# Side-chain changes in a nanobody modelled against a galectin

The surface covered by the binder lies along the edge of a galectin's β-sandwich, where strands near the start of the chain offer both hydrophobic side chains and exposed backbone. The galectin comes from a therian mammal, and the binder is a nanobody.

Target sequence: MPVQFEAFCSGGLVPGWSLIVQGQSNSKDDEFEINFLSESGEIAFHFKPRFSNGTLIFNSFQGSRWGEEEVYNVFPLELKEPFEIEIFSDSEYFHVFIQENKVAQYEHRLKPLASITKVDGRL

Starting binder: QVQLQESGGGLVQPGGSLRLSCAASGSTISGKYVGWYRQAPGKQREPVAISFIENITAYAEPVKGRFTISRDNAQNKVYLQMNSLKPEDTAVYYCWLFDKDLGRRSWGQGTQVTVSS

Folding the sequences together gives this model.
């Protein structure tokens, strides 16, 4: 079952916040993802590490369709090792850090940011 | 009905540390969002740190890397470890709890933190 929680209940996403997610993946077949969502279920920020080919996948889901994928080939996650992922949001980008190293940035596609009220983690 | 009581505030020099505690009564904090807000004189109350579940936390940029939120569900307490304190951290710090199932927010009375030489 996906774990869903309301990360921004005080008026949605505010620039200047960092979300810290700690976890561990034990198999290449383990899929996890982090999604930032609106109340209507649009996905402002979809982040999916793929252990099978060592890539980081970013996208958004609006108007009942996915946008263009952004793919990064930097993959600092290791199976069976604890990880820490930070997602820092400013007014222009989501900035993604893994093990304290910046690995990606993702320009905001869904606005206003205040409409982003939930985080969904399939860990 | 949840009641929240903060403690651990005080006067500290720049670069110093403080640990704030929040004791909850009237309901468990388990399964609820808990956190800390602060309000400096003449400013709006702002969020500082929130624990959503044990392994998922959020921090405001000015405190990230210096402050650490933690929770003890068994003792029904929330903590804020504040390191490398700066004068701009001077504020009243409020413990906060949100019960998403009831749509209810609860606030503590606040504890003063003053960072000054």
């Amino acid at each position: 079952m996906p774990v869903q929680f309301e990360a921004f209940c005080s008026g949605g996403l505010v620039p200047g916040w960092s979300l810290i997610v700690q976890g561990q993946s034990n198999s290449k077949d383990d899929e996890f993802e982090i999604n930032f969502l609106s109340e209507s279920g649009e996905i402002a920020f979809h982040f999916k590490p793929r252990f099978s080919n060592g890539t980081l996948i970013f996208n958004s889901f609006q108007g009942s369709r996915w946008g263009e994928e952004e793919v990064y080939n930097v993959f600092p996650l290791e199976l069976k090792e604890p990880f820490e992922i930070e997602i820092f949001s400013d007014s222009e980008y989501f900035h993604v850090f893994i093990q304290e190293n910046k690995v990606a940035q993702y320009e905001h596609r869904l606005k206003p940011l205040a409409s982003i009220t939930k985080v969904d983690g399939r860990l | 009905q949840v009641q929240l009581q903060e403690s651990g505030g005080g006067l500290v020099q720049p670069g110093g540390s403080l640990r704030l505690s929040c004791a909850a009564s009237g309901s468990t904090i388990s399964g609820k969002y808990v956190g800390w807000y602060r309000q400096a004189p003449g400013k709006q109350r702002e969020p500082v740190a929130i624990s959503f579940i044990e392994n998922i936390t959020a921090y405001a940029e000015p405190v990230k890397g210096r402050f650490t939120i933690s929770r003890d569900n068994a003792q029904n307490k929330v903590y804020l470890q504040m390191n490398s304190l700066k004068p701009e951290d001077t504020a009243v710090y409020y413990c906060w709890l949100f019960d998403k199932d009831l749509g209810r927010r609860s606030w503590g009375q606040g504890t003063q933190v003053t960072v000054s030489s």

Numbering runs sequentially along each chain and follows no antibody scheme. All structures, and the effects of all changes, are computed rather than measured.

Initially, binder residues 55 to 61, mostly in CDR2, pair with the backbone of the target strand running from Gly16 to Gln22. Each design alters the incumbent, the best binder so far, which stays in place unless bettered.

## Glutamine in place of Asn55, isoleucine in place of Thr57

In CDR2, Asn55 hydrogen-bonds to the target's Gln22 and Thr57 to its Ile20. Predicted affinity is similar to the incumbent's, and neither change is kept. An extra bond from position 55 disappears and binder Ala60 meets target Trp17. Both backbone pairings survive, probably explaining the tolerance.

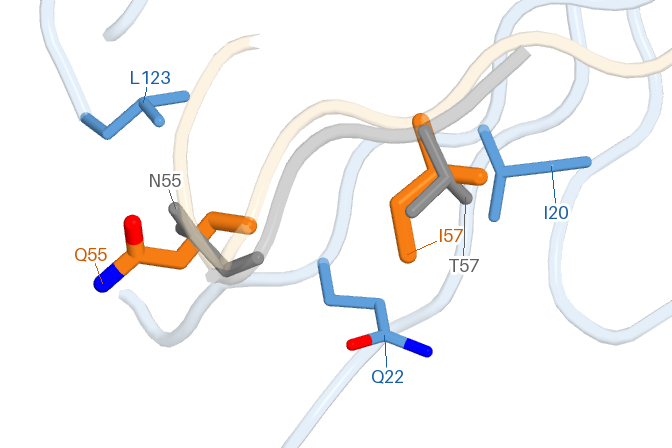
Gln55 and Ile57 near Ile20, Gln22 and Leu123, with old side chains gray, new ones orange and target residues blue. Throughout, dashed lines are the polar contacts of just the one model drawn; the text goes by what most predictions agree on, which may be fewer bonds.

## Histidine in place of Asn55, leucine in place of Ala58

Asn55 pairs with the target's Gln22, while Ala58, also in CDR2, rests against its Trp17 and Leu19. The model indicates a weaker interface and finds no reliable pose. Leucine may crowd the space alanine fills, though either change could be responsible.

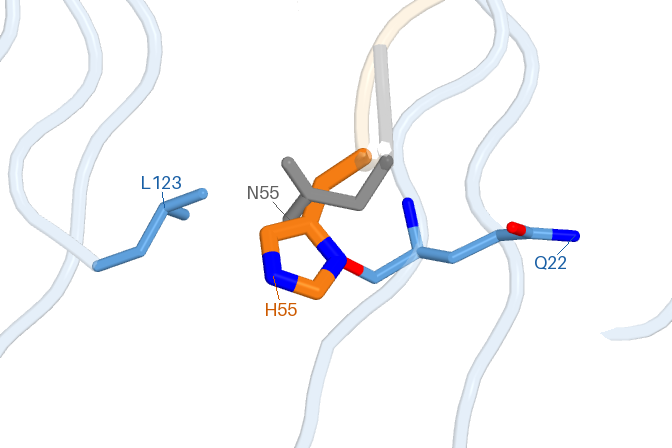
His55, overlaid on the earlier pose, near target Gln22 and Leu123.

## Tyrosine in place of Phe52, phenylalanine in place of Tyr59

Within CDR2, Phe52 contacts the target's Phe5, Ala7 and Leu19, and Tyr59 pairs with its Ser18 and leans on Ile20. These changes are predicted to preserve affinity, so the incumbent stays. Both rings keep their partners, and Tyr52 adds a hydrogen bond to the Ala7 backbone. Neither hydroxyl appears decisive.

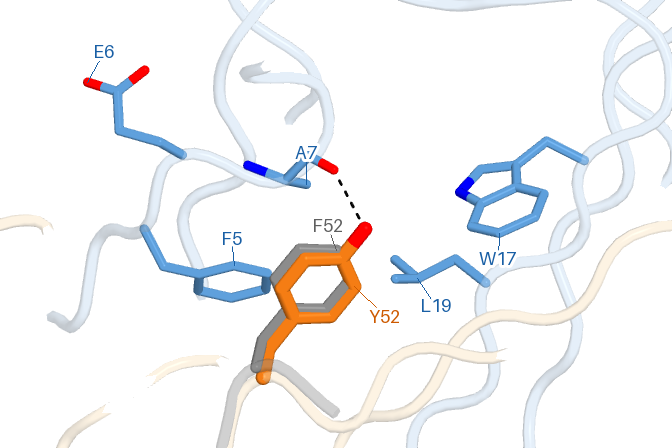
Tyr52 among target Phe5, Ala7 and Leu19.

## Threonine in place of Phe52, proline in place of Ile53

Phe52 covers the target's Phe5, Ala7 and Leu19, whereas Ile53 only grazes its Val3. In silico, the pair should lower affinity. The binder's placement becomes uncertain, perhaps because threonine offers less hydrophobic surface or proline constrains the loop.

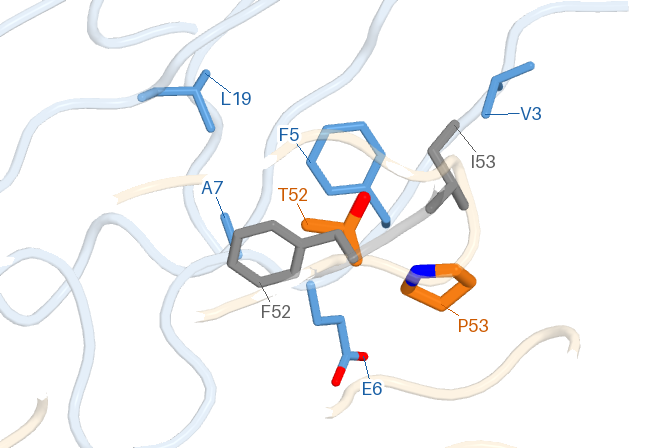
Thr52 and Pro53, overlaid on the earlier pose, near target Val3, Phe5 and Ala7.

## Tyrosine in place of Ala58, glutamine in place of Trp96

Ala58 sits against the target's Trp17 and Leu19, and Trp96 of CDR3 against its Cys9. The binder bearing both changes falls far below the incumbent in prediction. No dependable pose emerges, plausibly from crowding at 58, loss of the ring at 96, or both.

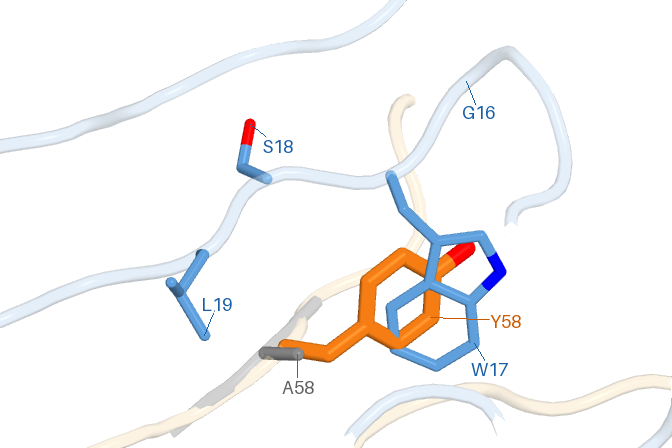
Tyr58, overlaid on the earlier pose, beside target Trp17 and Leu19.

## Serine in place of Ile50, serine in place of Arg105

Ile50 of CDR2 lies against the target's Trp17, and Arg105 of CDR3 brushes its Ser10. Predicted affinity is lower than the incumbent's, with no settled binding mode. A small polar residue may be a poor neighbour for tryptophan, although the two changes cannot be separated.

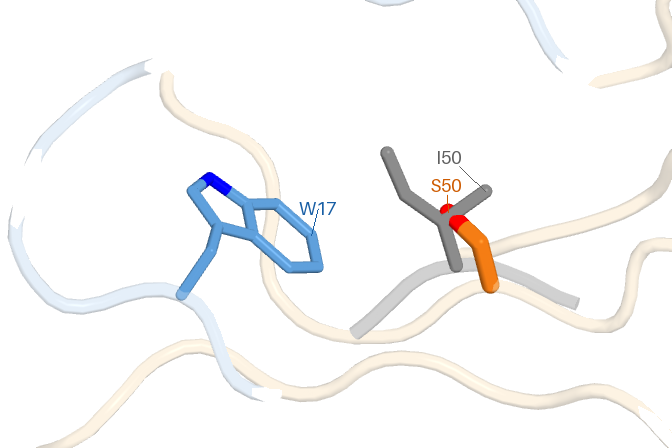
Ser50 beside target Trp17.

## Leucine in place of Ala58

Here only the methyl group facing the target's Trp17 and Leu19 is replaced. The model indicates a weaker interface and again cannot place the binder reliably. Leucine alone therefore suffices for a setback, probably because the paired strands leave little room.

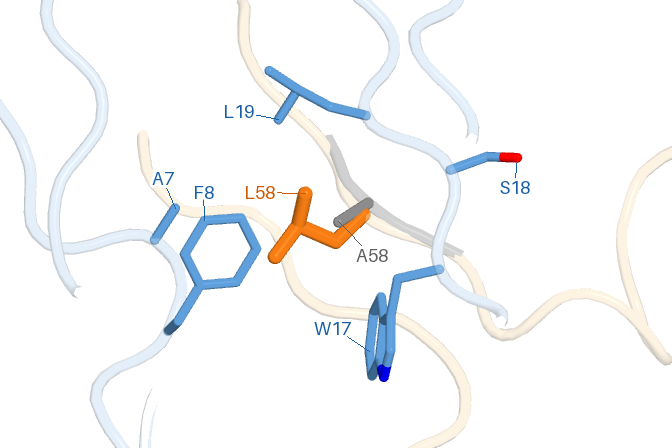
Leu58, overlaid on the earlier pose, near target Trp17 and Leu19.

## Serine in place of Asn55, valine in place of Ile56

Asn55 bonds to the target's Gln22, and Ile56 of CDR2 contacts its Phe5 and Leu19. The pair is predicted to enhance affinity, and this design becomes the incumbent. Ser55 retains the backbone pairing, Val56 additionally reaches target Val21, and binder Ala60 meets Trp17. Smaller side chains may let the strands fit more snugly.

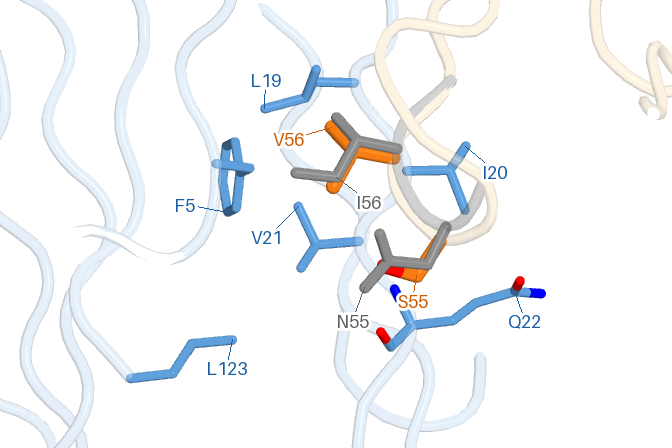
Ser55 and Val56 near target Phe5, Leu19, Val21 and Gln22.

## Tryptophan in place of Thr57

Thr57 engages the target's Ile20 through its backbone. In silico, tryptophan should lower affinity. It keeps that bond and adds packing against Ile20 and Gln22, so the contacts do not explain the decline.

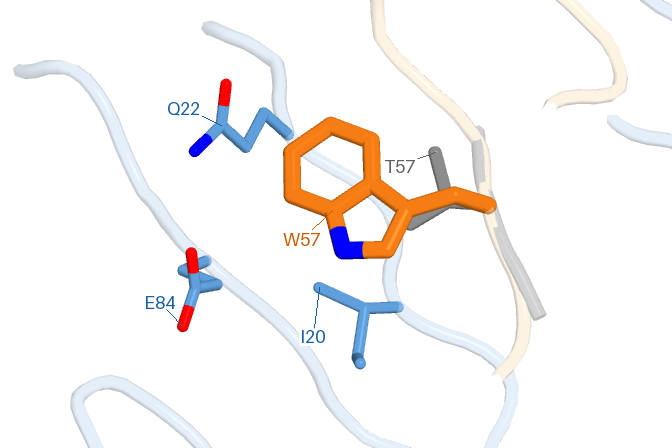
Trp57 near target Ile20, Gln22 and Glu84.

## Isoleucine in place of Phe52

In the incumbent, Phe52 touches the target's Ala7 and Leu19. The binder bearing isoleucine outperforms it in prediction and takes over. Ile52 retains only Ala7, suggesting that a compact, β-branched side chain fits better even while touching less.

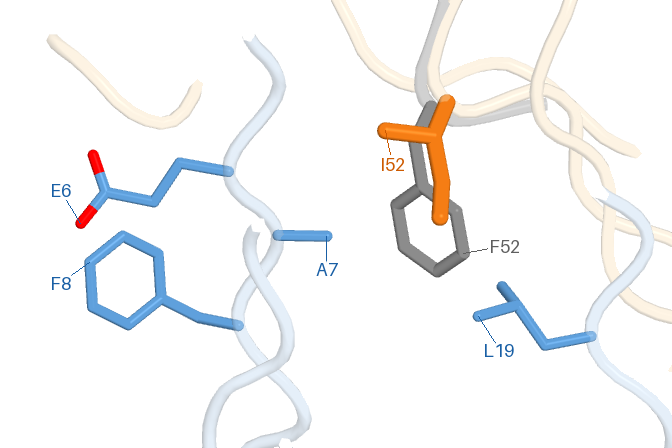
Ile52 near target Ala7 and Leu19.

## Threonine in place of Tyr33, leucine in place of Ile50

Tyr33 of CDR1 contacts the target's Ala7 and hydrogen-bonds to the backbone of Glu6 and Phe8, while Ile50 meets its Trp17. Predicted affinity is higher, and both changes enter the incumbent. The new residues hardly touch the target, but binder Ile52 now reaches Phe5. Removing bulk may let CDR2 settle closer.

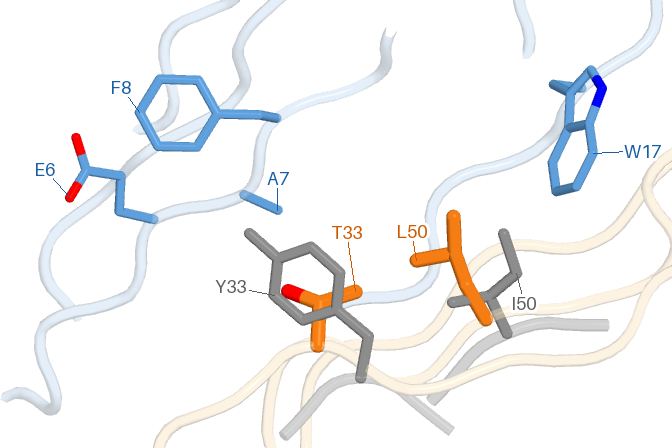
Thr33 and Leu50 near target Glu6, Ala7 and Trp17.

## Aspartate in place of Thr57, serine in place of Tyr59

Thr57 and Tyr59 pair with the target's Ile20 and Ser18 respectively, and the tyrosine ring covers Ile20. The model indicates a much weaker interface, without a trustworthy pose. Aspartate favors strands poorly and serine removes the ring, so either could undermine the pairing.

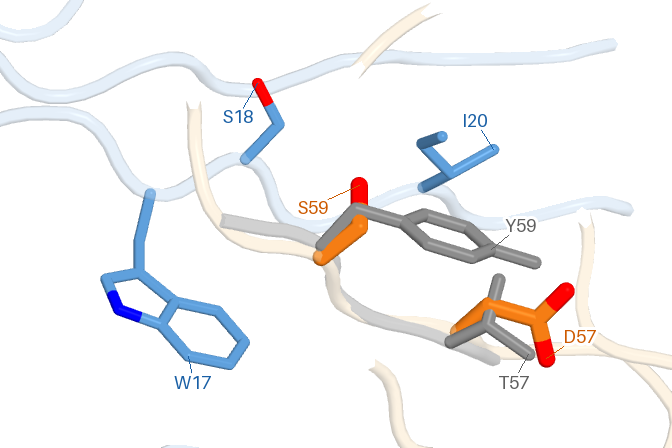
Asp57 and Ser59 near target Ser18 and Ile20.

## Leucine in place of Ile52, phenylalanine in place of Val56

Ile52 contacts the target's Phe5 and Ala7, and Val56 its Phe5, Leu19 and Val21. These changes are predicted to reduce affinity sharply. Both positions lose Phe5 and gain Val119, Phe56 also loses Leu19, and binder Leu50 presses on Trp17. The ring may be too large for valine's niche.

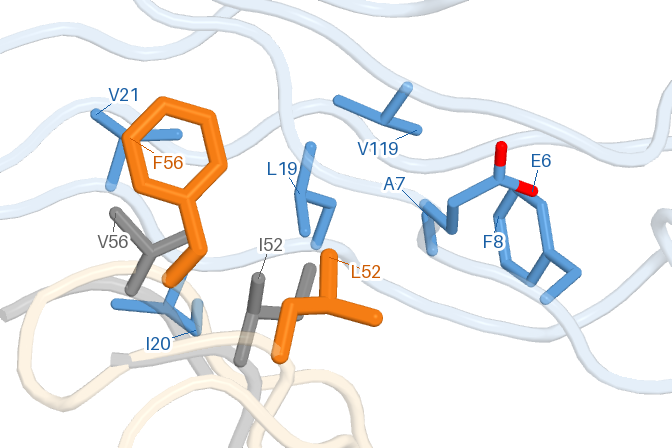
Leu52 and Phe56 near target Ala7, Val21 and Val119.

## Alanine in place of Ile52, leucine in place of Val56

Ile52 and Val56 share the target's Phe5, with Ala7, Leu19 and Val21 around them. In silico, this pair should lower affinity greatly. No credible pose results, perhaps because alanine leaves a gap or leucine fits badly.

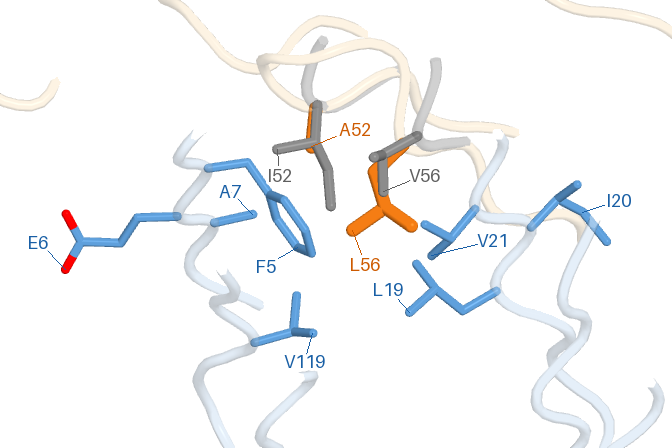
Ala52 and Leu56, overlaid on the earlier pose, near target Phe5, Leu19 and Val21.

## Isoleucine in place of Leu50, leucine in place of Val56

Leu50 skims the target's Trp17, and Val56 nestles among its Phe5, Leu19 and Val21. The binder bearing these changes performs far worse in prediction. Ile50 regains packing on Trp17 and Leu56 keeps valine's partners, so no lost contact accounts for this. Leucine's weaker preference for strands might contribute.

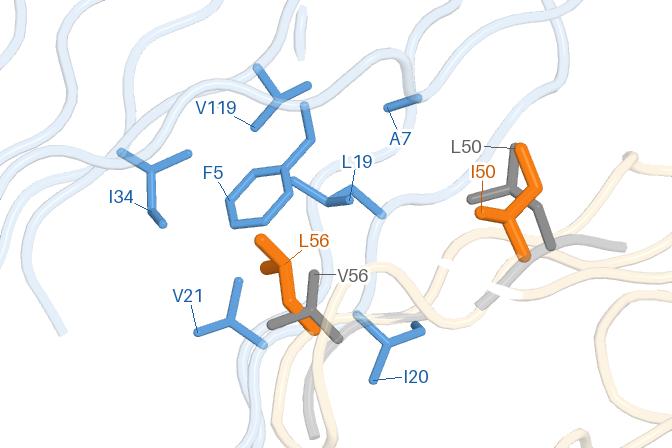
Ile50 and Leu56 near target Phe5, Leu19 and Val21.

## Asparagine in place of Thr33

Thr33 lightly touches the target's Glu6 and Ala7. Predicted affinity is far below the incumbent's. The binder shifts and Asn33 finds no stable partner, though why so peripheral a change moves it is unclear.

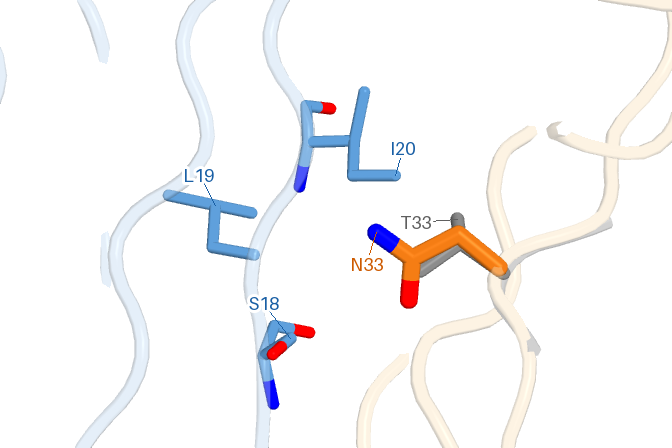
The change to Asn33, with the old binder overlaid on the new pose, and target Ser18, Leu19 and Ile20.

## Leucine in place of Ile53, isoleucine in place of Ala58

Ile53 now contacts the target's Phe5, and Ala58 its Trp17 and Leu19. The model indicates a much weaker interface. Both positions keep their partners and binder Arg105 bonds to target Ser10, but Val56 loses Leu19 and Ala60 loses Trp17. Bulk at 58 may wedge the strands apart, consistent with the earlier enlargements there.

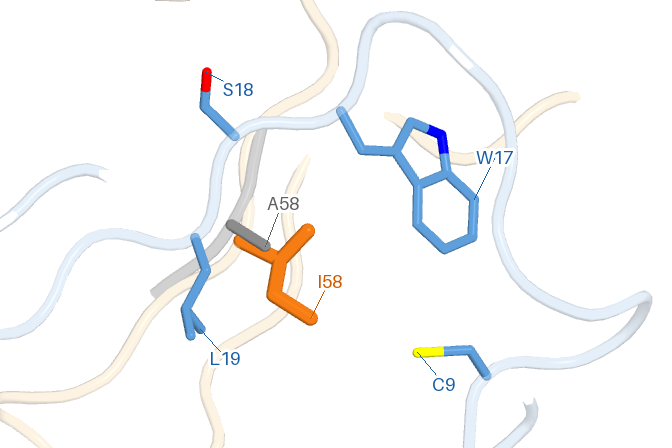
Ile58 beside target Trp17 and Leu19.

## Asparagine in place of Thr33, isoleucine in place of Arg105

Thr33 grazes the target's Glu6 and Ala7, and Arg105 its Ser10. Together the changes are predicted to enhance affinity, giving a new incumbent. Asn33 hydrogen-bonds to the Glu6 backbone and contacts Ala7, while Ile105 has no lasting target contact. Since asparagine alone fared badly, the outcome depends on the change at 105, whose role the contacts leave unexplained.

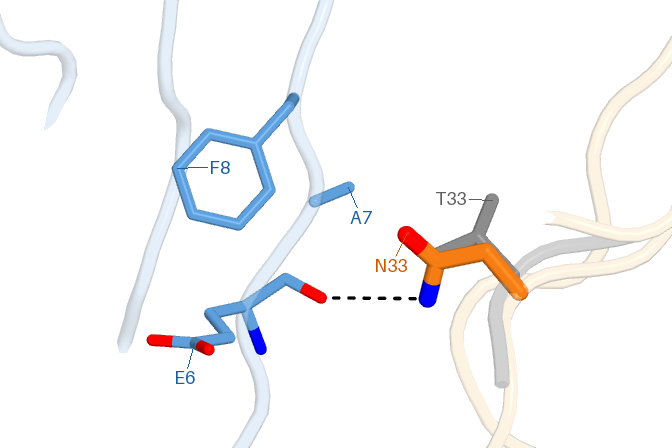
Asn33 near target Glu6, Ala7 and Phe8.

## Leucine in place of Val56, phenylalanine in place of Thr57

Val56 contacts the target's Phe5, Leu19 and Val21, and Thr57 pairs with its Ile20. In silico, these changes should lower affinity greatly. Leu56 keeps its partners and Phe57 adds packing on Ile20 and Gln22, but binder Ser55, Ala58 and Lys64 lose packing on Gln22, Leu19 and Ser18 respectively. Added bulk seems to loosen the neighbouring strand contacts.

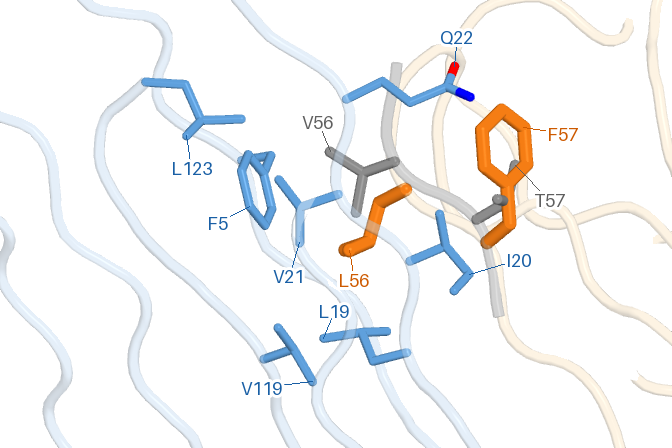
Leu56 and Phe57 near target Leu19, Ile20, Val21 and Gln22.

## What the predictions favor on this surface

The best design carries Asn33, Leu50, Ile52, Ser55, Val56 and Ile105. It is predicted to be far better than the starting binder, with a confidently modelled interface.

Final binder: QVQLQESGGGLVQPGGSLRLSCAASGSTISGKNVGWYRQAPGKQREPVALSIIESVTAYAEPVKGRFTISRDNAQNKVYLQMNSLKPEDTAVYYCWLFDKDLGRISWGQGTQVTVSS

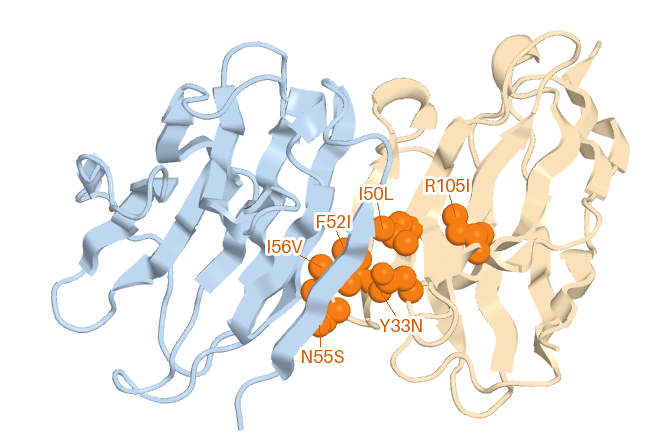
The final complex, with the target pale blue, the binder pale orange and side chains differing from the start as orange spheres.

The predictions favor an extended strand in which binder positions 55, 57, 59 and 61 pair with the backbone of target Gln22, Ile20, Ser18 and Gly16. Binder Lys64 and Lys100 add salt bridges to target Glu86 and Glu6, though neither lysine was varied.

Against the target's hydrophobic Phe5, Ala7, Trp17, Leu19 and Val21, the model prefers compact side chains: isoleucine at 52, valine at 56 and alanine at 58, with leucine nearby at 50. Serine suits 55, threonine or isoleucine is tolerated at 57, and a ring appears useful at 59. Asparagine at 33 is favored only alongside isoleucine at 105.

The predictions argue against enlarging 58, placing an aromatic at 57, or putting leucine or phenylalanine at 56, although those at 56 were always accompanied by another change. On this surface, a close fit between the strands appears to matter more than additional contacts.